# Shaping a nanobody against Asgard GcvH

The target is GcvH from the Asgard group of archaea, the lipoyl-carrier protein of the glycine cleavage system. The site considered here spans strands, helices and loops, with a mixture of charged, polar and nonpolar side chains.

Target sequence: MTEEIVIKDKYVIKKEPFKYTKTHEWLLEQEDGTWLYGITGYAATELGELAFVEFPEVGDTFEAEESMGVIEALKTVSDYYAPFDCEVVEIHEELEDDANIIHEDCYGEGWMLKVKPTNGTDTLITAEEYAEIVKKEIEH

Starting nanobody (VHH) sequence: EVKLVESGGGLVQPGGSLRLSCAASGSGANLHIMGWYRQTPGKQRDLVADIRIGGSAIYGDSVKGRFTISRDNTKNTVYLQMNSLKPEDTAVYYCYGRNLFGGEYWGQGTQVTVSS

Predicted starting complex, target first:
């Protein structure tokens, strides 16, 4: 059972073993050293109703902070970014047919990609550090 | 790529009003946050106001009650209504935009001059 931080009775942030980026993505390390990747509950809420997710191809490589694709919502289109230097090893193809899974279970079934780090994971931040970013975004 | 184009700057007397506009165009132009910063020579850019795609707005302390920010999401355009202008509002005003996941965009700026 993973403990949580809850902001404004609404935005859930999962604690260890989840890690985060400053750009509202979550990461969860798997036993084989790859990482599941998705967007946070805060990001999903701010996007609203989702139309689709554009995925990279399996085998594509990215540098940290490079756009890996886009999420299209009814109101907006946003790039999503590589959490660290990585290779894409899996995409969650079911999201192509039903992006609403992200709203139903963003930290579980709402995962988007599986990535393999190619130069470490030092860019990642803790749930507590990410919570401070969300608090500032809400005040902003 | 998103391109931001400002308009509406100019010269006005103290106590006057101006309305700035900034249109976003290109792929991803439905920016999560749009707004305005201003800069006088030799100083850092300061937040004037910004507004989220859902309508929530934040203002810098020096402009609260005088300036109003709004946006039209069907046109991807942000507006800044500047009332009761003072000489200290003289600056280059830059349109600012950011998508949710961190992509930031800046306009080239429009001059606002408040002078007798």
């Amino acid at each position: 059972m993973t403990e949580e931080i809850v902001i404004k009775d609404k935005y859930v942030i999962k604690k260890e073993p989840f890690k985060y980026t400053k750009t509202h993505e979550w990461l969860l390390e798997q036993e084989d050293g790859t990482w599941l990747y998705g967007i946070t509950g805060y990001a999903a809420t701010e996007l609203g109703e989702l139309a689709f997710v554009e995925f990279p191809e399996v085998g594509d490589t990215f540098e940290a902070e490079e756009s890996m694709g886009v999420i299209e919502a009814l109101k907006t289109v946003s790039d999503y970014y590589a959490p660290f230097d990585c290779e894409v090893v899996e995409i969650h193809e079911e999201l192509e047919d039903d992006a609403n899974i992200i709203h139903e279970d963003c930290y579980g079934e709402g995962w988007m990609l599986k990535v393999k780090p190619t130069n470490g994971t030092d860019t990642l931040i803790t749930a507590e550090e990410y919570a401070e970013i969300v608090k500032k975004e809400i005040e902003h | 790529e998103v391109k931001l184009v400002e308009s509406g700057g100019g010269l006005v007397q103290p106590g006057g009003s101006l309305r700035l506009s900034c249109a976003a165009s290109g792929s991803g132009a439905n920016l999560h946050i749009m707004g305005w910063y201003r800069q006088t020579p030799g100083k850092q850019r300061d937040l004037v106001a910004d507004i989220r795609i859902g309508g929530s707005a934040i203002y810098g302390d020096s402009v609260k009650g005088r300036f109003t920010i709004s946006r039209d999401n069907t046109k991807n355009t942000v507006y800044l209504q500047m009332n009761s202008l003072k000489p200290e509002d003289t600056a280059v005003y830059y349109c600012y935009g950011r998508n949710l996941f961190g992509g930031e965009y800046w306009g080239q700026g429009t001059q606002v001059t408040v002078s007798s």

Every structure and outcome here is a prediction, with no affinity measurement behind it. Residues are numbered sequentially along each chain, without an antibody numbering scheme. Each mutant is made from, and compared with, the best design so far, called the parent. The substitutions lie in the binder's recognition loops, CDR1, CDR2 and CDR3.

## N30E

Q: What happens when N30E replaces a neutral amide in CDR1 with a negative charge?

A: The mutant underperforms the starting design in silico. Neither can be placed reliably on the target, so there are no contacts to explain the difference. The starting design remains the parent.

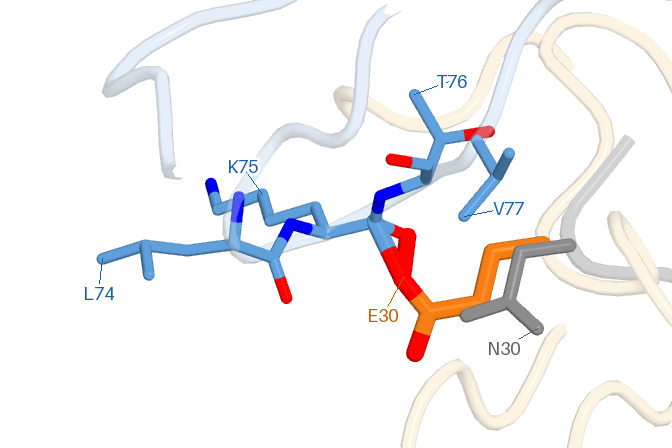
N30E is shown with target L74, K75, T76 and V77, with the old side chain in gray, the new one in orange and the target's residues in blue. In every panel, a dashed line is a polar contact in that particular model; the description keeps to bonds found in a majority of the models.

## R52N

Q: R52N trades a long, positive arginine in CDR2 for a short, neutral asparagine. How does it fare?

A: Predicted binding stays about the same. The placement is uncertain with either residue, so this says little about what arginine might do in a settled interface. R52 stays.

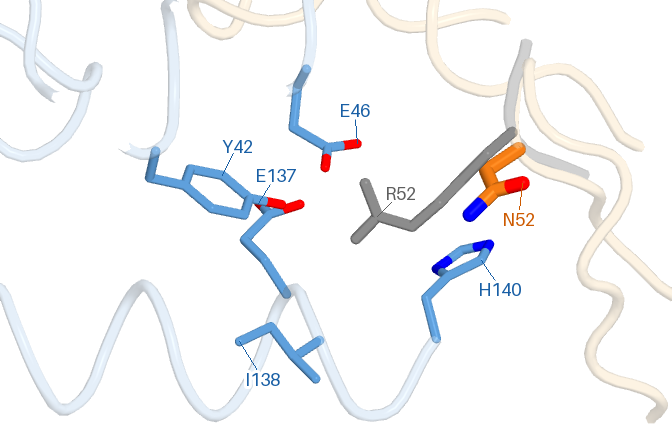
R52N is shown with target Y42, E46, E137, I138 and H140.

## N30K

Q: What does a positive charge do in CDR1, by way of N30K?

A: It is predicted to improve binding, and the mutant becomes the parent. Where the asparagine design has no dependable placement, this one settles onto the target. Binder K30 rests against target T76 and V77, with a backbone hydrogen bond to T76 and a main-chain-to-main-chain hydrogen bond with V77.

No salt bridge appears at this position. Lysine may help because its long hydrocarbon stem suits these neighbours, while its charge suits a target that is acidic overall. That would also fit the poorer result with glutamate.

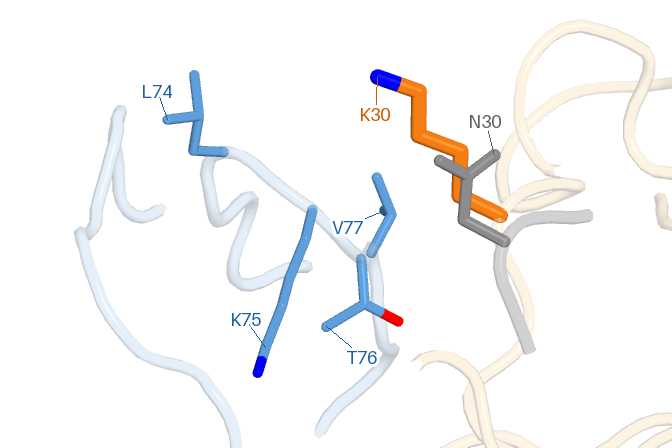
N30K is shown beside target L74, K75, T76 and V77.

## L31F

Q: Next door in CDR1, L31F exchanges a branched side chain for an aromatic ring. What follows?

A: The mutant underperforms badly in silico. Binder L31 only grazes target T76, yet with phenylalanine the complex is no longer reliably predicted. So slight a contact does not explain the loss, though the ring might disturb the loop that carries K30. Leucine is retained.

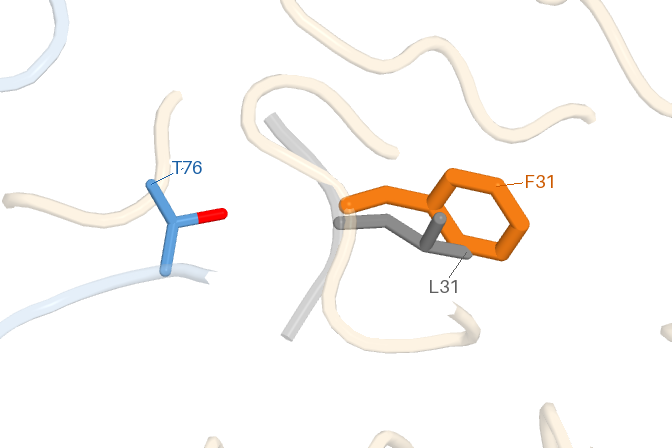
L31F is shown next to target T76.

## I58V

Q: How does the design respond when I58V trims one carbon from a CDR2 side chain?

A: It performs about level with the parent in silico. Isoleucine and valine both lean against target H140, which suggests that the shorter branched side chain supplies enough nonpolar surface. With no clear gain, the parent keeps I58.

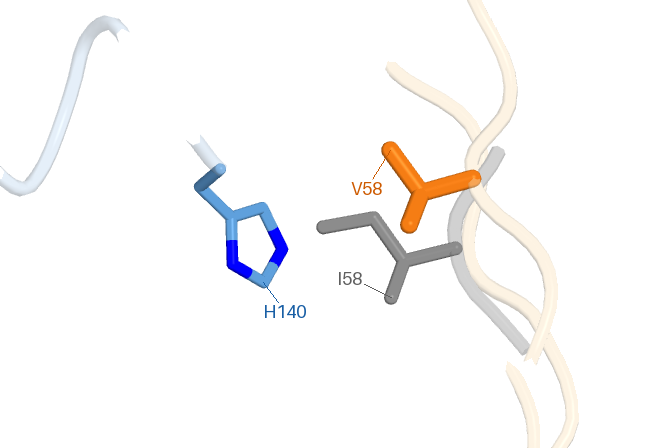
I58V is shown next to target H140.

## F101I

Q: In CDR3, F101I replaces an aromatic ring with a branched aliphatic group. What is the effect?

A: It is predicted to impair binding severely. Binder F101 nestles among target H24, I39, A43, L47, I71, S78 and Y81, a largely nonpolar setting, and has a backbone hydrogen bond to S78. The isoleucine mutant finds no convincing placement and is dropped. Being hydrophobic is apparently not enough here.

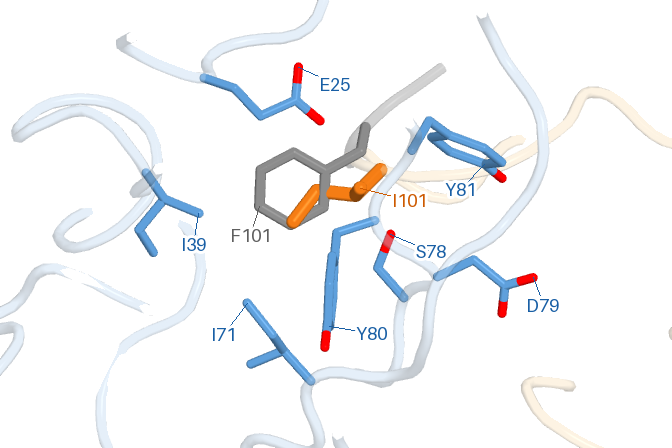
F101I is laid onto the parent's pose, with target I39, I71, S78 and Y81 among the residues drawn.

## F101G

Q: What if F101G removes that CDR3 side chain altogether?

A: In silico, the mutant underperforms by a wide margin, and its position on the target becomes uncertain. Glycine offers nothing to replace the ring's contacts with target residues such as I39, L47 and Y81, and it may also loosen the loop. The parent is unchanged.

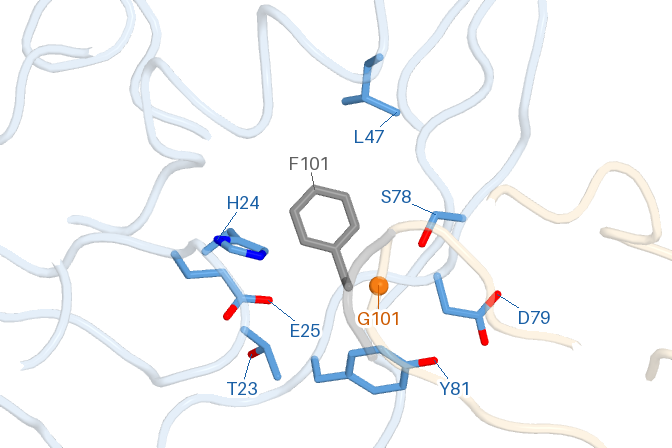
F101G is laid onto the parent's pose near target H24, L47, S78 and Y81.

## F101Q

Q: How does a flexible, polar side chain do there, in F101Q?

A: Predicted binding is greatly impaired. The ring's well-defined contacts give way to a complex that cannot be modelled with confidence. One plausible reason is that an amide is costly to bury unless it finds hydrogen-bond partners. Glutamine is not carried forward.

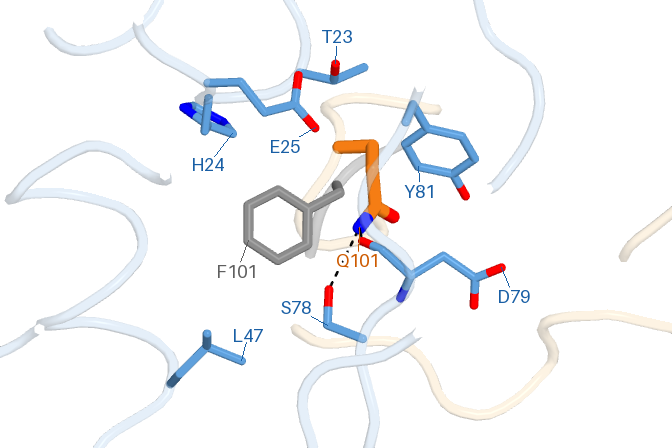
F101Q is shown near target H24, E25, L47, S78 and Y81.

## I53M

Q: I53M makes a branched CDR2 side chain longer and unbranched. Where does that leave the design?

A: It underperforms the parent heavily in silico. Binder I53 lies against target K75 and T76, on the stretch that binder K30 also holds, whereas the methionine mutant has no reliable docking arrangement. The stiffer isoleucine may brace this part of the interface better, and it stays.

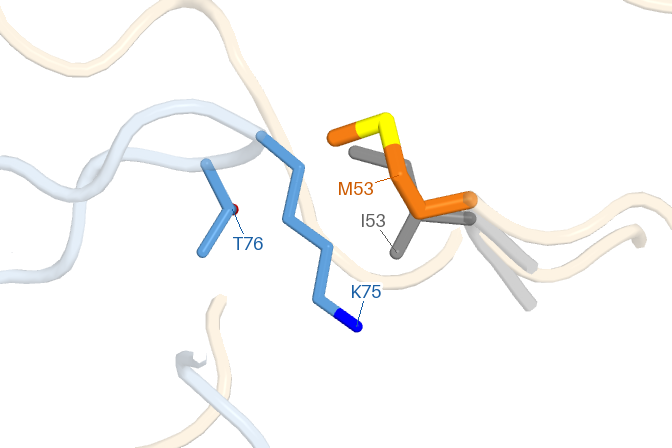
I53M is shown with target K75 and T76.

## F101Y

Q: What comes of F101Y, which adds a hydroxyl to the CDR3 ring?

A: The substitution is predicted to impair binding sharply, and no trustworthy complex emerges. Phenylalanine's neighbours include target I39, L47 and I71, whose side chains cannot hydrogen-bond to a hydroxyl and may leave it no room. Tyrosine is set aside.

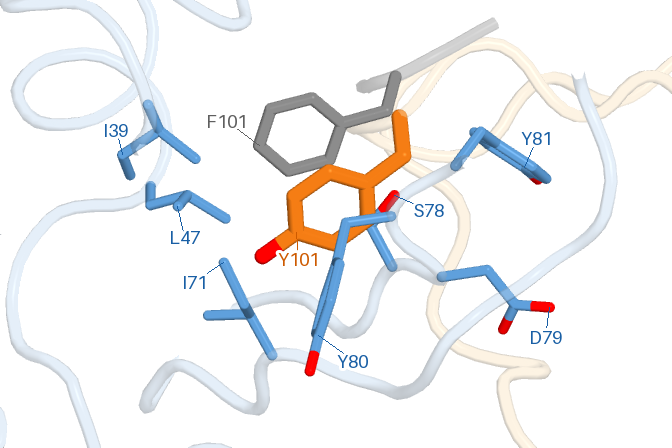
F101Y is laid onto the parent's pose near target I39, L47, I71 and Y81.

## F101L

Q: And what of F101L, which puts leucine at the same CDR3 position?

A: The mutant far outperforms the parent in silico and takes its place, carrying N30K along. Binder L101 keeps the backbone hydrogen bond to target S78 but changes neighbours, leaving the cluster around I39, L47 and I71 to lie against T23, E25 and Y80. Elsewhere, binder R52 loses its salt bridge with target E137 and its hydrogen bond to that residue's backbone.

These contacts alone do not explain so large a gain. Shape may matter: leucine is nonpolar, unlike glutamine, offers bulk that glycine lacks, is smaller than the rings, and branches farther from the backbone than isoleucine.

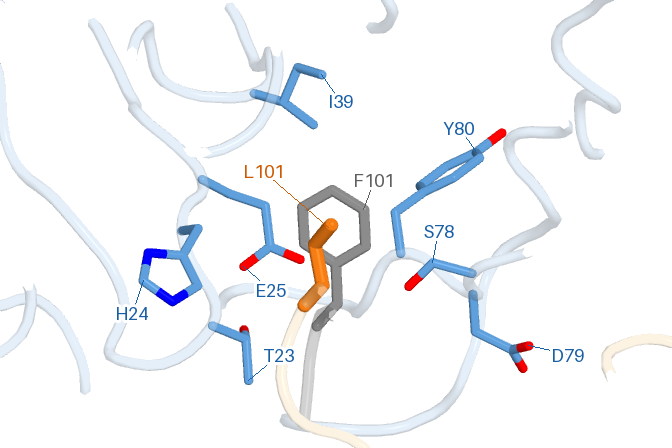
F101L is shown near target T23, E25, S78 and Y80.

## R98I

Q: R98I turns a positive CDR3 residue into a nonpolar one. What is the result?

A: A large impairment of binding is predicted. Binder R98 forms a salt bridge with E137 on a target helix. Isoleucine cannot, and the mutant has no settled placement. The charge pair may matter all the more because binder R52 is not bonded to E137 in this parent. R98 is kept.

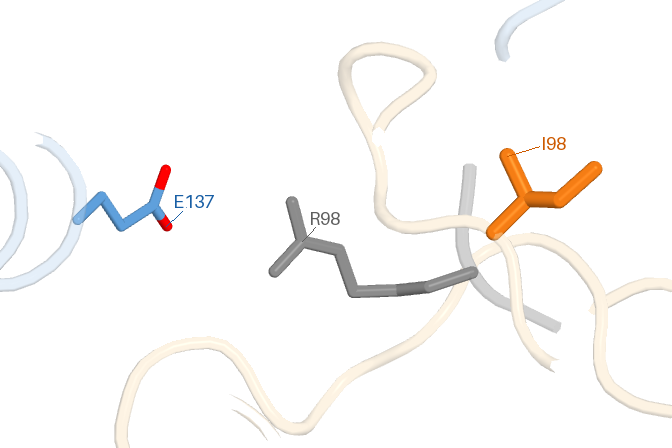
R98I is shown next to target E137.

## L31G

Q: What happens when L31G strips a side chain from CDR1?

A: The mutant strongly underperforms in silico and cannot be positioned reliably. Leucine's glancing contact with target T76 again seems too small to account for this. Since both a larger and a smaller residue fare poorly, binder L31 may support the shape of its own loop. It remains in the parent.

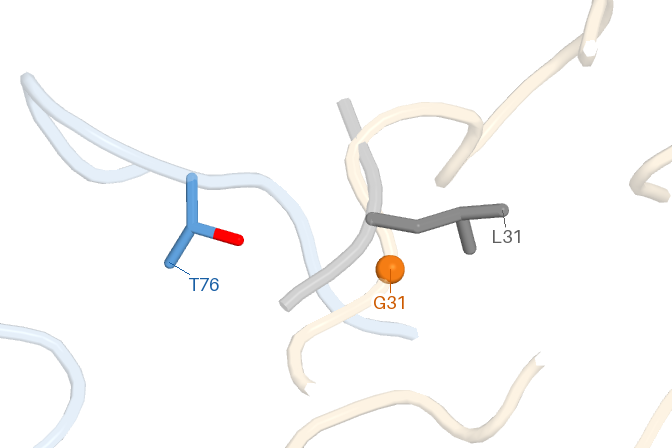
L31G is shown next to target T76.

## D50F

Q: How does D50F, a bulky ring in place of a small acid in CDR2, compare with the parent?

A: It is predicted to impair binding greatly. Binder D50 hydrogen-bonds to target H140, while the phenylalanine mutant yields no dependable complex. The ring cannot make that bond and may crowd its surroundings, so D50 stays.

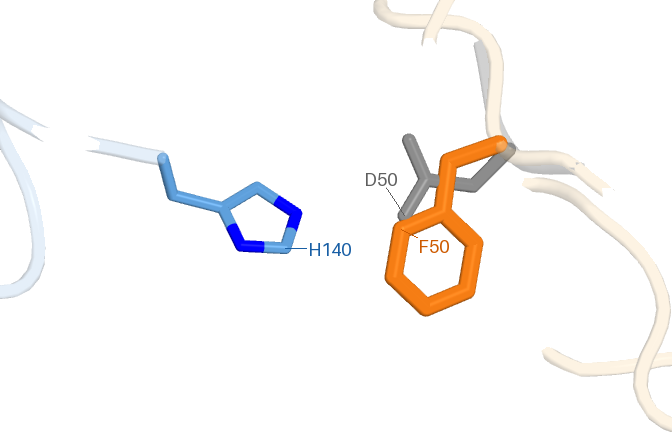
D50F is laid onto the parent's pose beside target H140.

## G28K

Q: G28K adds a long, positive side chain to CDR1. What does that do?

A: This mutant outperforms the parent in silico. Glycine merely brushes target V77, whereas lysine lies along V70, V77 and D79 and forms a salt bridge with D79. Its chemistry suits this strand surface, with a hydrocarbon stem for the valines and a charged tip for the aspartate.

Other contacts may share in the gain. Binder N99 acquires a hydrogen bond to target D79, and binder R52 recovers both its salt bridge with target E137 and its bond to that backbone. G28K joins N30K and F101L in the new parent.

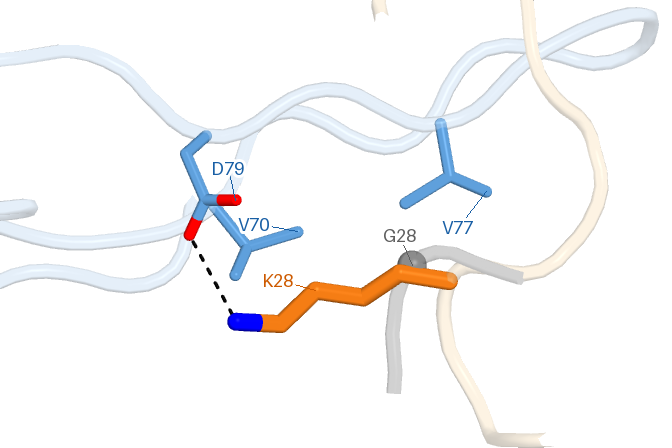
G28K is shown with target V70, V77 and D79.

## L101F

Q: With K28 in place, what happens when L101F returns phenylalanine to CDR3?

A: The reversal is predicted to impair binding, although the complex remains well defined. Leucine's contacts with target T23, E25, Y80 and now Y81 are exchanged for the ring's earlier ones with H24, I39, A43, L47, I71, S78 and Y81. The backbone hydrogen bond to S78 persists.

Binder S56 gains a hydrogen bond to the backbone of target H140, but binder N99 loses its bond to target D79. Accommodating the ring may shift the rest of CDR3 unfavorably, so touching more residues need not mean a better fit. L101 stays.

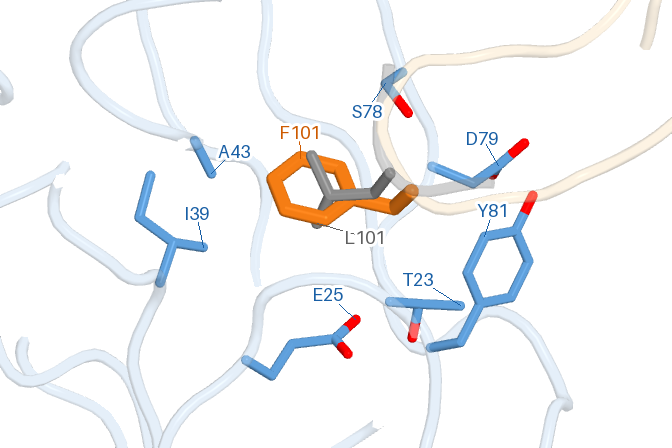
L101F is shown near target T23, E25, I39, A43, S78, D79 and Y81.

## K30D

Q: K30D shortens a CDR1 side chain and reverses its charge. How does it fare?

A: It underperforms drastically in silico. Binder K30 lies against target T76 and V77 and makes backbone hydrogen bonds there, but with aspartate the binder's placement becomes uncertain. As with glutamate earlier, a negative charge may be unwelcome on this acidic target, and aspartate also lacks lysine's long stem. K30 is retained.

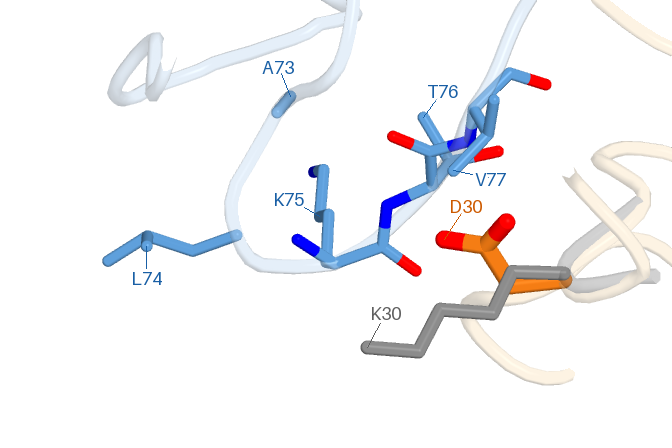
K30D is laid onto the parent's pose near target A73, L74, K75, T76 and V77.

## The resulting design

The best design overall carries G28K, N30K and F101L. It far outperforms the starting nanobody in silico, and its interface is predicted with confidence.

Final sequence: EVKLVESGGGLVQPGGSLRLSCAASGSKAKLHIMGWYRQTPGKQRDLVADIRIGGSAIYGDSVKGRFTISRDNTKNTVYLQMNSLKPEDTAVYYCYGRNLLGGEYWGQGTQVTVSS

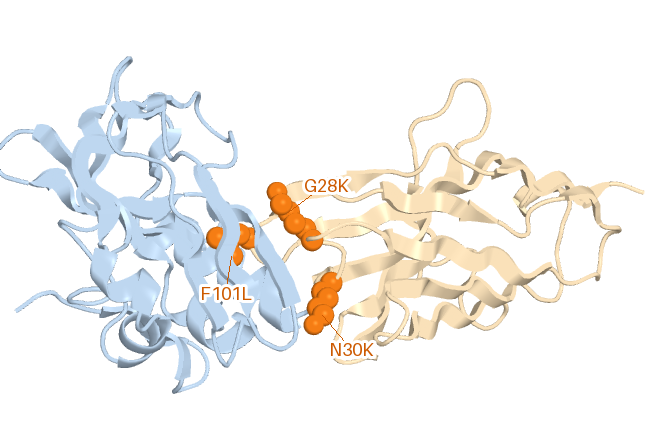
The whole final complex is shown with the target in pale blue, the binder in pale orange and the side chains that differ from the start as orange spheres.

## What this target wants from a binder

In CDR1, the predictions favor long, positive side chains at positions 28 and 30. Binder K28 covers target V70 and V77 and pairs with D79, while binder K30 holds target T76 and V77. Leucine is preferred at position 31, despite making little direct contact.

In CDR3, they favor leucine at position 101, against target T23, E25, Y80 and Y81, and arginine at 98, paired with target E137. Around these, binder L100 meets target A43, E46 and L47, and binder N99, G103 and Y105 hydrogen-bond to the target strand running from S78 to Y81. These supporting positions are not varied, so their preferences remain untested.

In CDR2, the modelled interface uses D50 to hydrogen-bond to target H140 and I53 to sit against target K75 and T76. Binder R52 reaches target E137 and H140, and either isoleucine or valine serves at position 58.

The predictions argue against acids at binder position 30, phenylalanine or glycine at 31, methionine at 53, and the nonpolar replacements tried for D50 and R98. Position 101 is especially selective: phenylalanine trails leucine, and isoleucine, glycine, glutamine and tyrosine all fall far below phenylalanine.